Designing a minibinder against a PIN family toxin

The target is a putative toxin-antitoxin system toxin component of the PIN family, from Cyanophyceae.

Target sequence: MKIVVDTNVFISAWLWGGIPAHLFRLARISEIRICTPEAILVELENTLNKPKIQVKCQSLGFSVGDLMDGTKELGEVYSISTINIPELRDADDNIIIATAIASQADVIVTGDRDLLVL

Starting binder: SLSAYEILNMLYNRSGLSPEKKKKREEAAKKLIDIMPKAAKESLSSEEAKKLAEEFRDILKENADEDDDGPVDVTVIPVNISAQ

In silico complex, binder last:
């Protein structure tokens, strides 16, 4: 089964470790494949480099590089050039949906409830 | 450099988590894994999709500790929702 995961889910898993991190730990043995667009990797890296987030990463002992390499290891990276979905209100949501279509994903795991209206 | 699973294991073994909390979180993660095949059904109605999304959120809320899990409210959205 294939899933698409947004940036906020990665942030929650890497910085807090809670239930999202356990989900990632179990994904390999549960035959769950994570599909990650390059745009999400760019957004994740930008977020991890913010000063408040850097303080958290340093306290945990992880570099941005460690977390970026970990994200690429967990999932398959997809290069999505351009897809417009006029029904979406937020252009960032287009990337998540476009990745799900391109990867033939079954499920999106997200903190953005606005995707439920599609 | 650290692998993804080394990072995840370090987070799992972080001090301050009792064995009971670790077990509760692992059980919650297994329940979330069990929801995903249900959400992947091609014949899923919009109402069924909303119910699965709420079940996913409820499992997170009942089993998460904001101090340990952070502020993220996470849910599942099926890609294939049947209109009829």

All structures and binding outcomes here are computed predictions, not measurements.

Round 1 is L8Q. In the binder's first helix, L8 rests against target W14, A21, F24 and R25. The swap is predicted to render the binder far less potent at binding the target. The variant cannot be placed reliably, probably because this largely nonpolar patch is a poor home for an amide. The starting design remains the incumbent, the best design so far, and only an improvement replaces it.

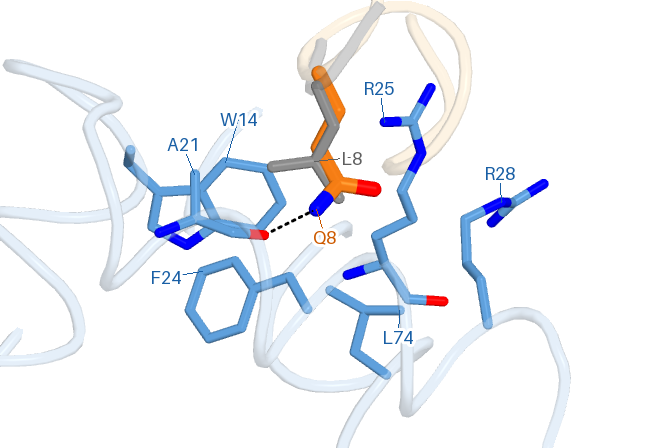
L8Q beside target W14, A21, F24 and R25, with the old side chain gray, the new one orange and target residues blue. These views use one predicted model apiece and draw its polar contacts as dashes; only those that persist from model to model count as bonds in the text.

Round 2 is V79I. In the binder's fourth helix, V79 touches target A100 and A105 through I108, with a backbone hydrogen bond to D106. The swap seems to leave predicted affinity intact. Isoleucine keeps everything but the A105 contact, suggesting room for an extra carbon but no reward for it.

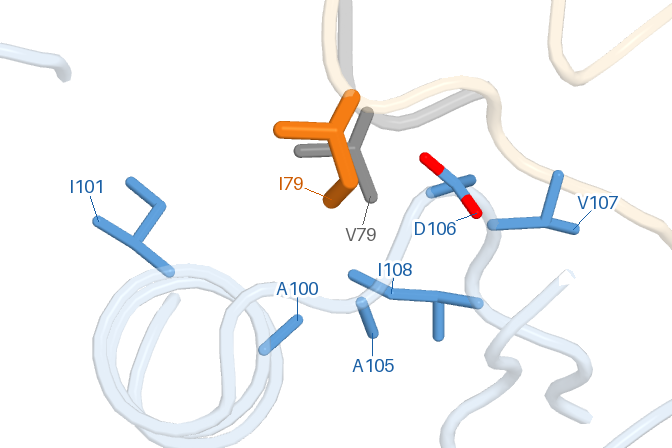
V79I with target A100 and A105 through I108.

Round 3 is V74M, at a binder loop residue that touches target V9. Judged against the incumbent, the variant's modelled hold on the target is firmer. Methionine keeps V9 and adds target P20 and V109, so its longer, flexible chain probably reaches nonpolar surface that valine cannot. V74M is carried forward.

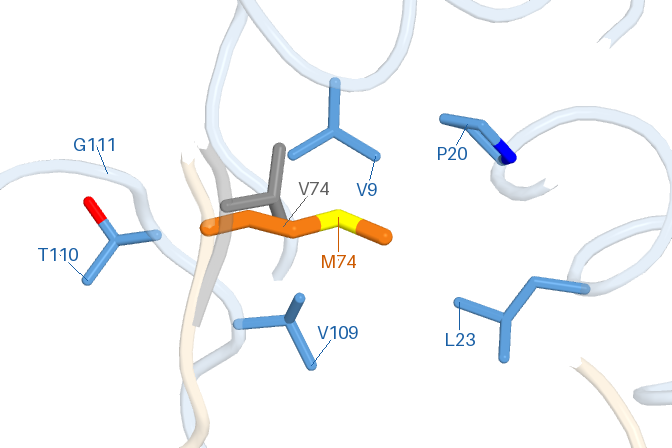
V74M among target V9, P20 and V109.

Round 4 is N9D. Binder N9, in the first helix, hydrogen bonds to target R25. The variant is predicted to bind about as strongly as the incumbent. Aspartate forms a salt bridge with the same arginine, but the cost of stripping water from the charges may cancel the gain.

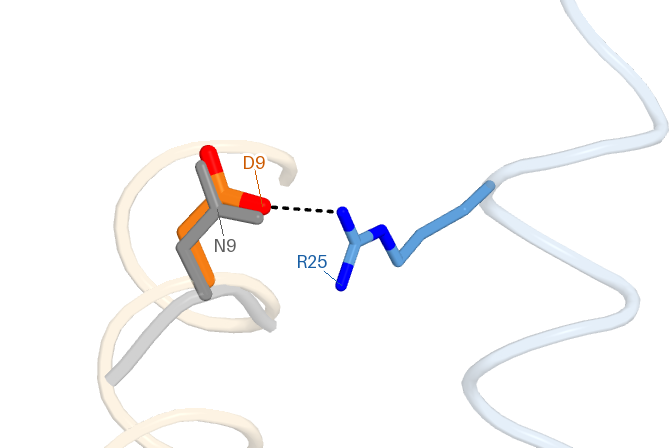
N9D beside target R25.

Round 5 is A4G/A64E. Binder A4, in the first helix, nestles against target G70, E73 and L74, while A64, in a loop, grazes target I19. Predicted recognition of the target is poorer than in the incumbent. G4 keeps only a backbone hydrogen bond to E73, and E64 finds no lasting partner. Glycine may cost both packing and helix stability, though the two swaps cannot be judged separately.

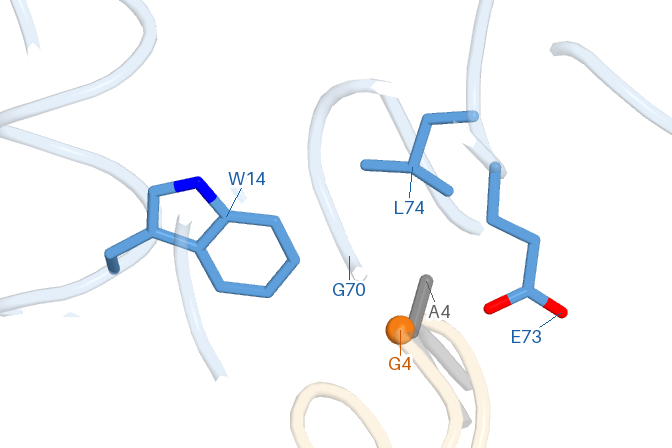
A4G with target G70, E73 and L74.

Round 6 is V72I, at a binder loop residue lying against target P20. The swap is predicted to make binding neither more nor less potent. Isoleucine meets the same proline and nothing new, so its extra carbon apparently goes unused.

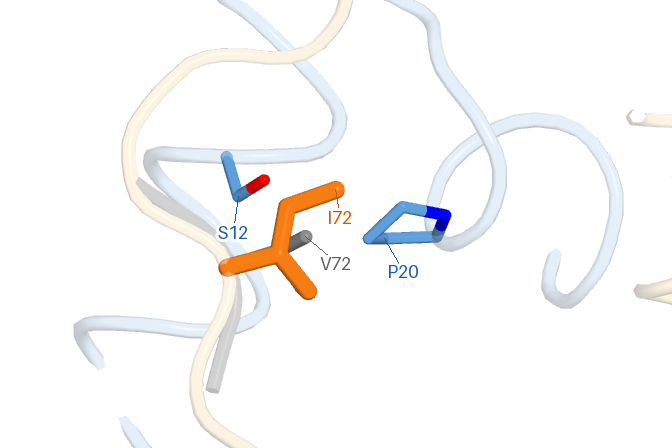
V72I near target S12 and P20.

Round 7 is L8W. In the incumbent, binder L8 touches target W14, A21 and R25. The swap seems to diminish predicted affinity greatly. Tryptophan hydrogen bonds to the A21 backbone but loses W14, and binder N9 loses its bond to target R25. Together with L8Q, this suggests a site that needs a nonpolar side chain of moderate size.

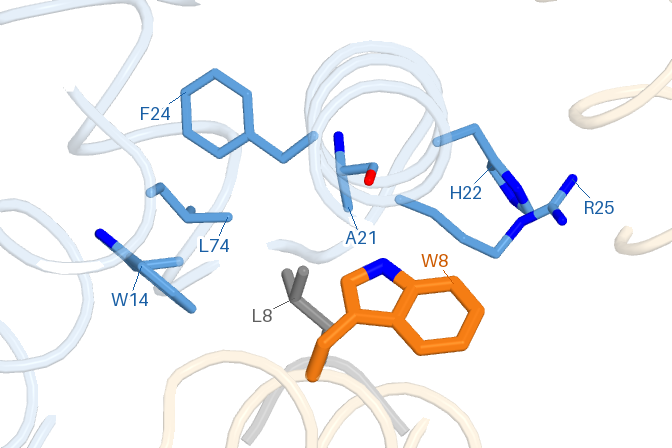
L8W among target W14, A21 and R25.

Round 8 is A39I. In the binder's second helix, A39 only brushes target V107. Against the incumbent, the variant's computed hold is neither firmer nor looser. Isoleucine settles onto V107, but the binder loses contacts with target L26 and V109 elsewhere, perhaps an even trade.

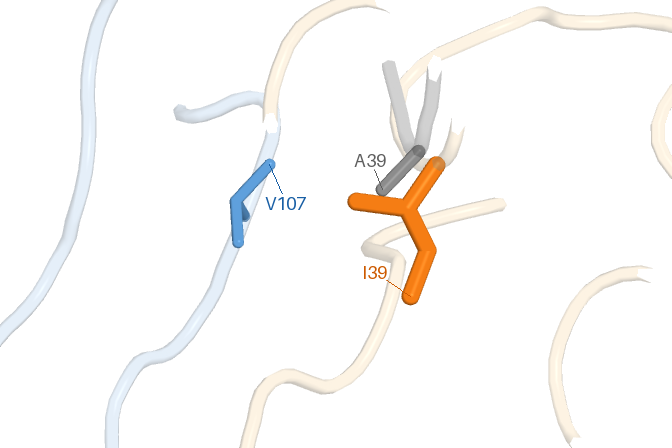
A39I beside target V107.

Round 9 is Y5L. Binder Y5, in the first helix, leans on target R28 and L74. The variant is expected to bind about as strongly as the incumbent. Leucine makes no consistent target contact, which implies that the tyrosine's contacts contribute little.

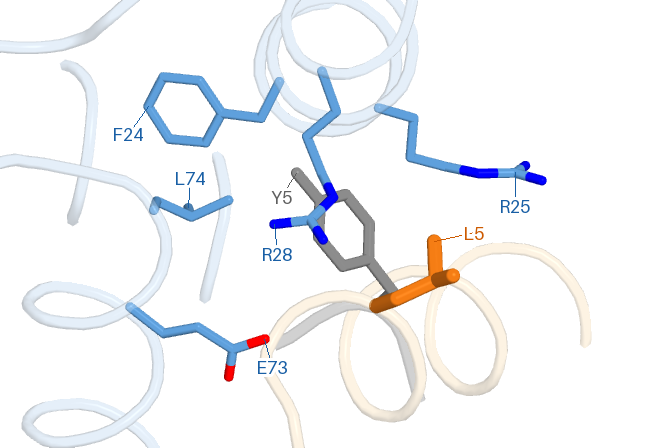
Y5L near target R25, R28 and L74.

Round 10 is A4W/L11I, both in the binder's first helix. A4 sits against target G70, E73 and L74, and L11 against target W14, G17, L60 and F62. Predicted recognition is far poorer than in the incumbent. W4 adds target W14 and R28 but loses the backbone bond to E73, while I11 keeps only W14 and F62. Tryptophan may wedge the helix out of position, or isoleucine's branching may fit badly; either swap could be responsible.

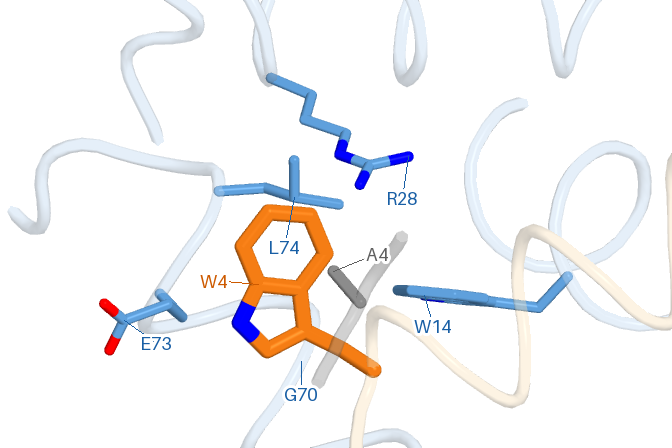
A4W with target W14, R28, G70, E73 and L74.

Round 11 is L32Q. Binder L32, in the second helix, contacts target L23. The swap is predicted to render the binder much less potent at binding. No trustworthy bound arrangement emerges. A likely explanation is that glutamine puts a polar group where two leucines had shielded each other from water.

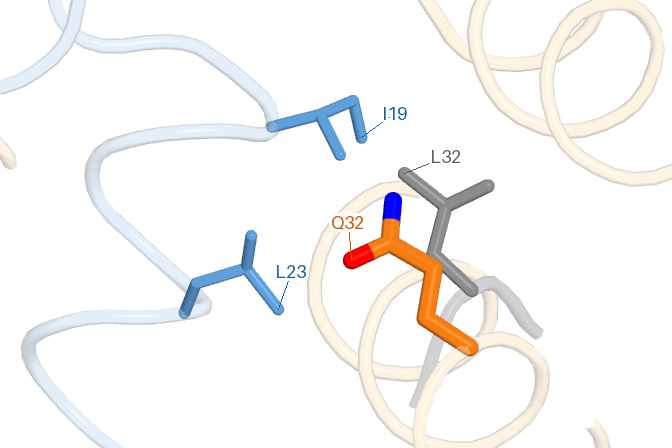
L32Q near target I19 and L23.

Round 12 is Y12L. Binder Y12, in the first helix, lies against target H22. The swap seems to enhance predicted affinity. Leucine keeps H22 and adds target A21 and R25, probably because it fits this helical surface more closely than the broad ring does. Y12L joins V74M in the incumbent.

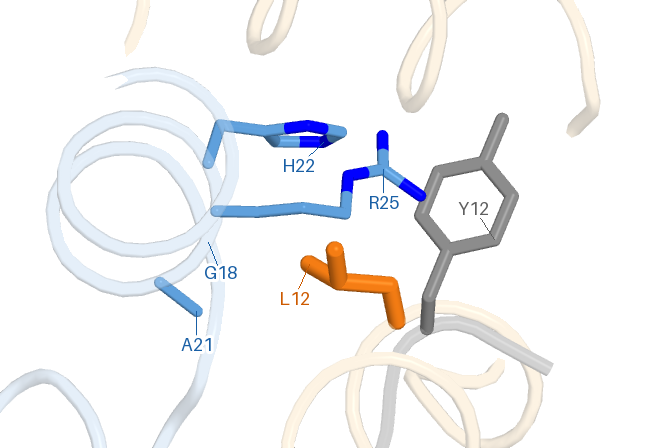
Y12L with target A21, H22 and R25.

Round 13 is D73I, at a binder loop residue that skims target T110, G111 and R113. Compared with the incumbent, the modelled hold is about equally firm. Isoleucine hardly reaches T110 and G111, so the position is probably too peripheral for its chemistry to matter much.

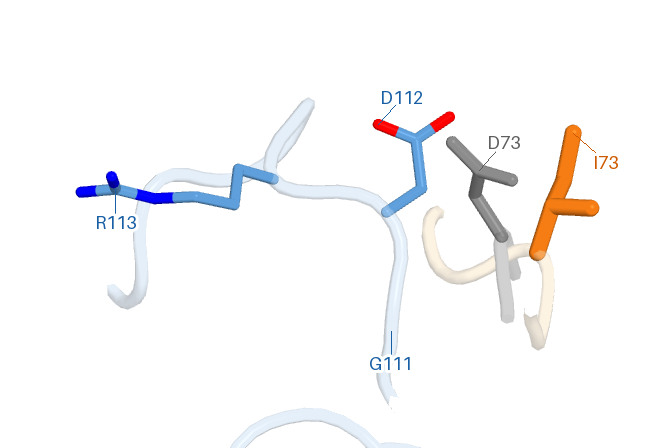
D73I near target G111, D112 and R113.

Round 14 is L60Q. Binder L60, in the third helix, touches target I19. The variant is computed to bind about as strongly as the incumbent. Glutamine makes only glancing contact with I19. Unlike binder L8 and L32, this leucine appears dispensable, perhaps because the second helix also covers I19.

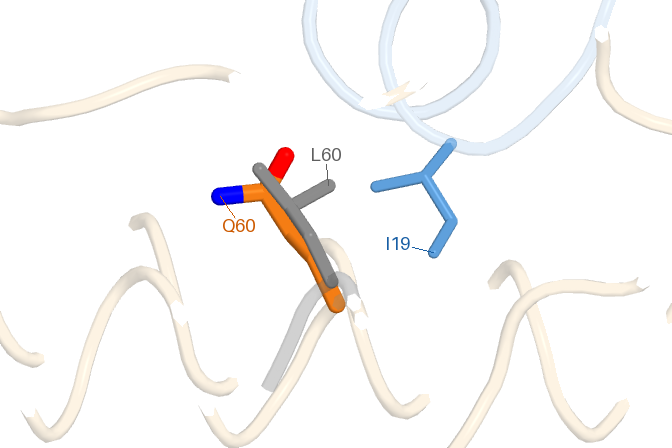
L60Q beside target I19.

Round 15 is R57Y. Binder R57, in the third helix, lies against target R113, bringing two positive charges close. Predicted recognition is about equal to that of the incumbent. Tyrosine keeps the contact without the charge, suggesting that any repulsion costs little.

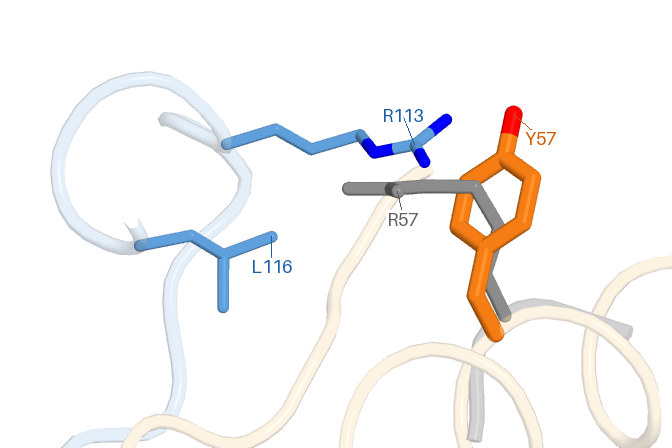
R57Y with target R113 and L116.

Round 16 is N63L. Binder N63, in the third helix, scarcely meets target I19. The swap is predicted to make binding far less potent. Leucine contacts target H22 and forms a backbone hydrogen bond to it, while distant binder A4 loses target G70 and E73. The binder seems to shift, gaining a local contact at the expense of the first helix's fit.

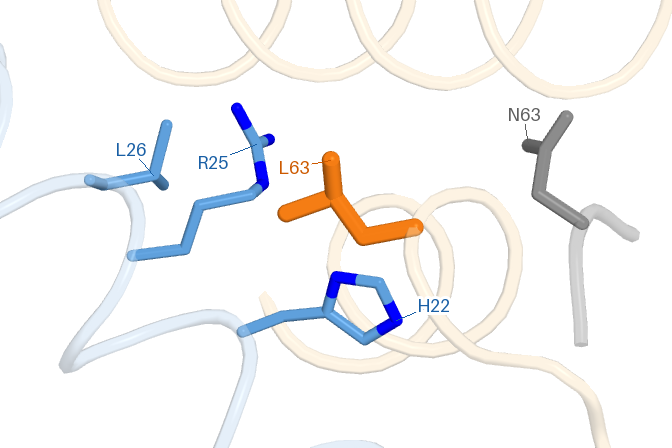
N63L near target H22, R25 and L26, with the old binder laid onto the new pose.

Round 17 is P37R/S82L. Binder P37, in the second helix, touches target M1, while S82, in the fourth, has no regular target partner. The pair seems to enhance predicted affinity. R37 keeps M1 and hydrogen bonds to the backbone of target S30, and L82 reaches target I97 and L118. The new bond, the removal of a helical proline and the added nonpolar contact could each help, but neither swap is tested alone. Both are kept.

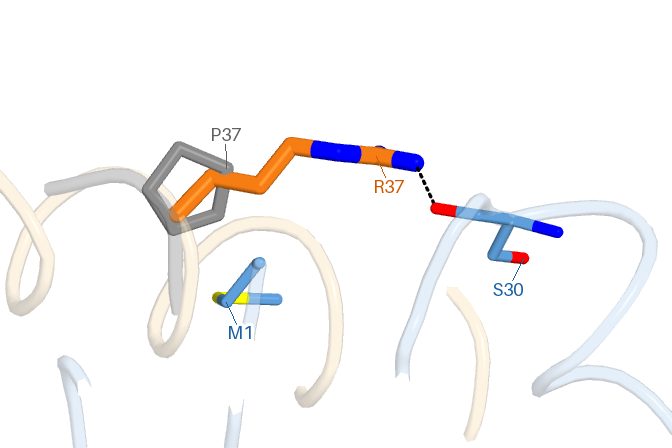
P37R with target M1 and S30.

The best design overall is V74M/Y12L/P37R/S82L. It is predicted to bind far better than the starting design, and its interface is modelled with confidence.

Final binder: SLSAYEILNMLLNRSGLSPEKKKKREEAAKKLIDIMRKAAKESLSSEEAKKLAEEFRDILKENADEDDDGPVDMTVIPVNILAQ

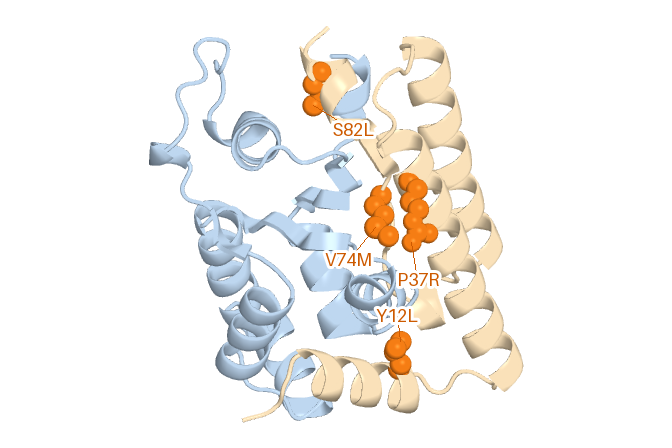
The final complex, with the target pale blue, the binder pale orange and side chains that differ from the start as orange spheres.

The predictions favor a binder whose nonpolar side chains are matched in size to the target's surface. In the first helix, they favor leucine at position 8, against target W14, A21 and F24, and at position 12, against target A21, H22 and R25. Alanine looks safest at binder position 4, although its replacements appear only in paired swaps. The second helix needs a nonpolar residue such as leucine at position 32, facing target L23.

Further along the binder, the predictions favor methionine's reach at position 74 and accept valine or isoleucine at 79. Binder T75, I77 and V79 make backbone hydrogen bonds along target D106 through T110, a pairing that looks worth preserving. Arginine at binder position 37 and leucine at 82 are favored as a pair.

The swaps to avoid, by these predictions, are glutamine at binder position 8 or 32, tryptophan at 8 and leucine at 63. Adjusting charge at 9, 57 or 73, or adding bulk at 39 or 72, brings no clear gain in predicted binding.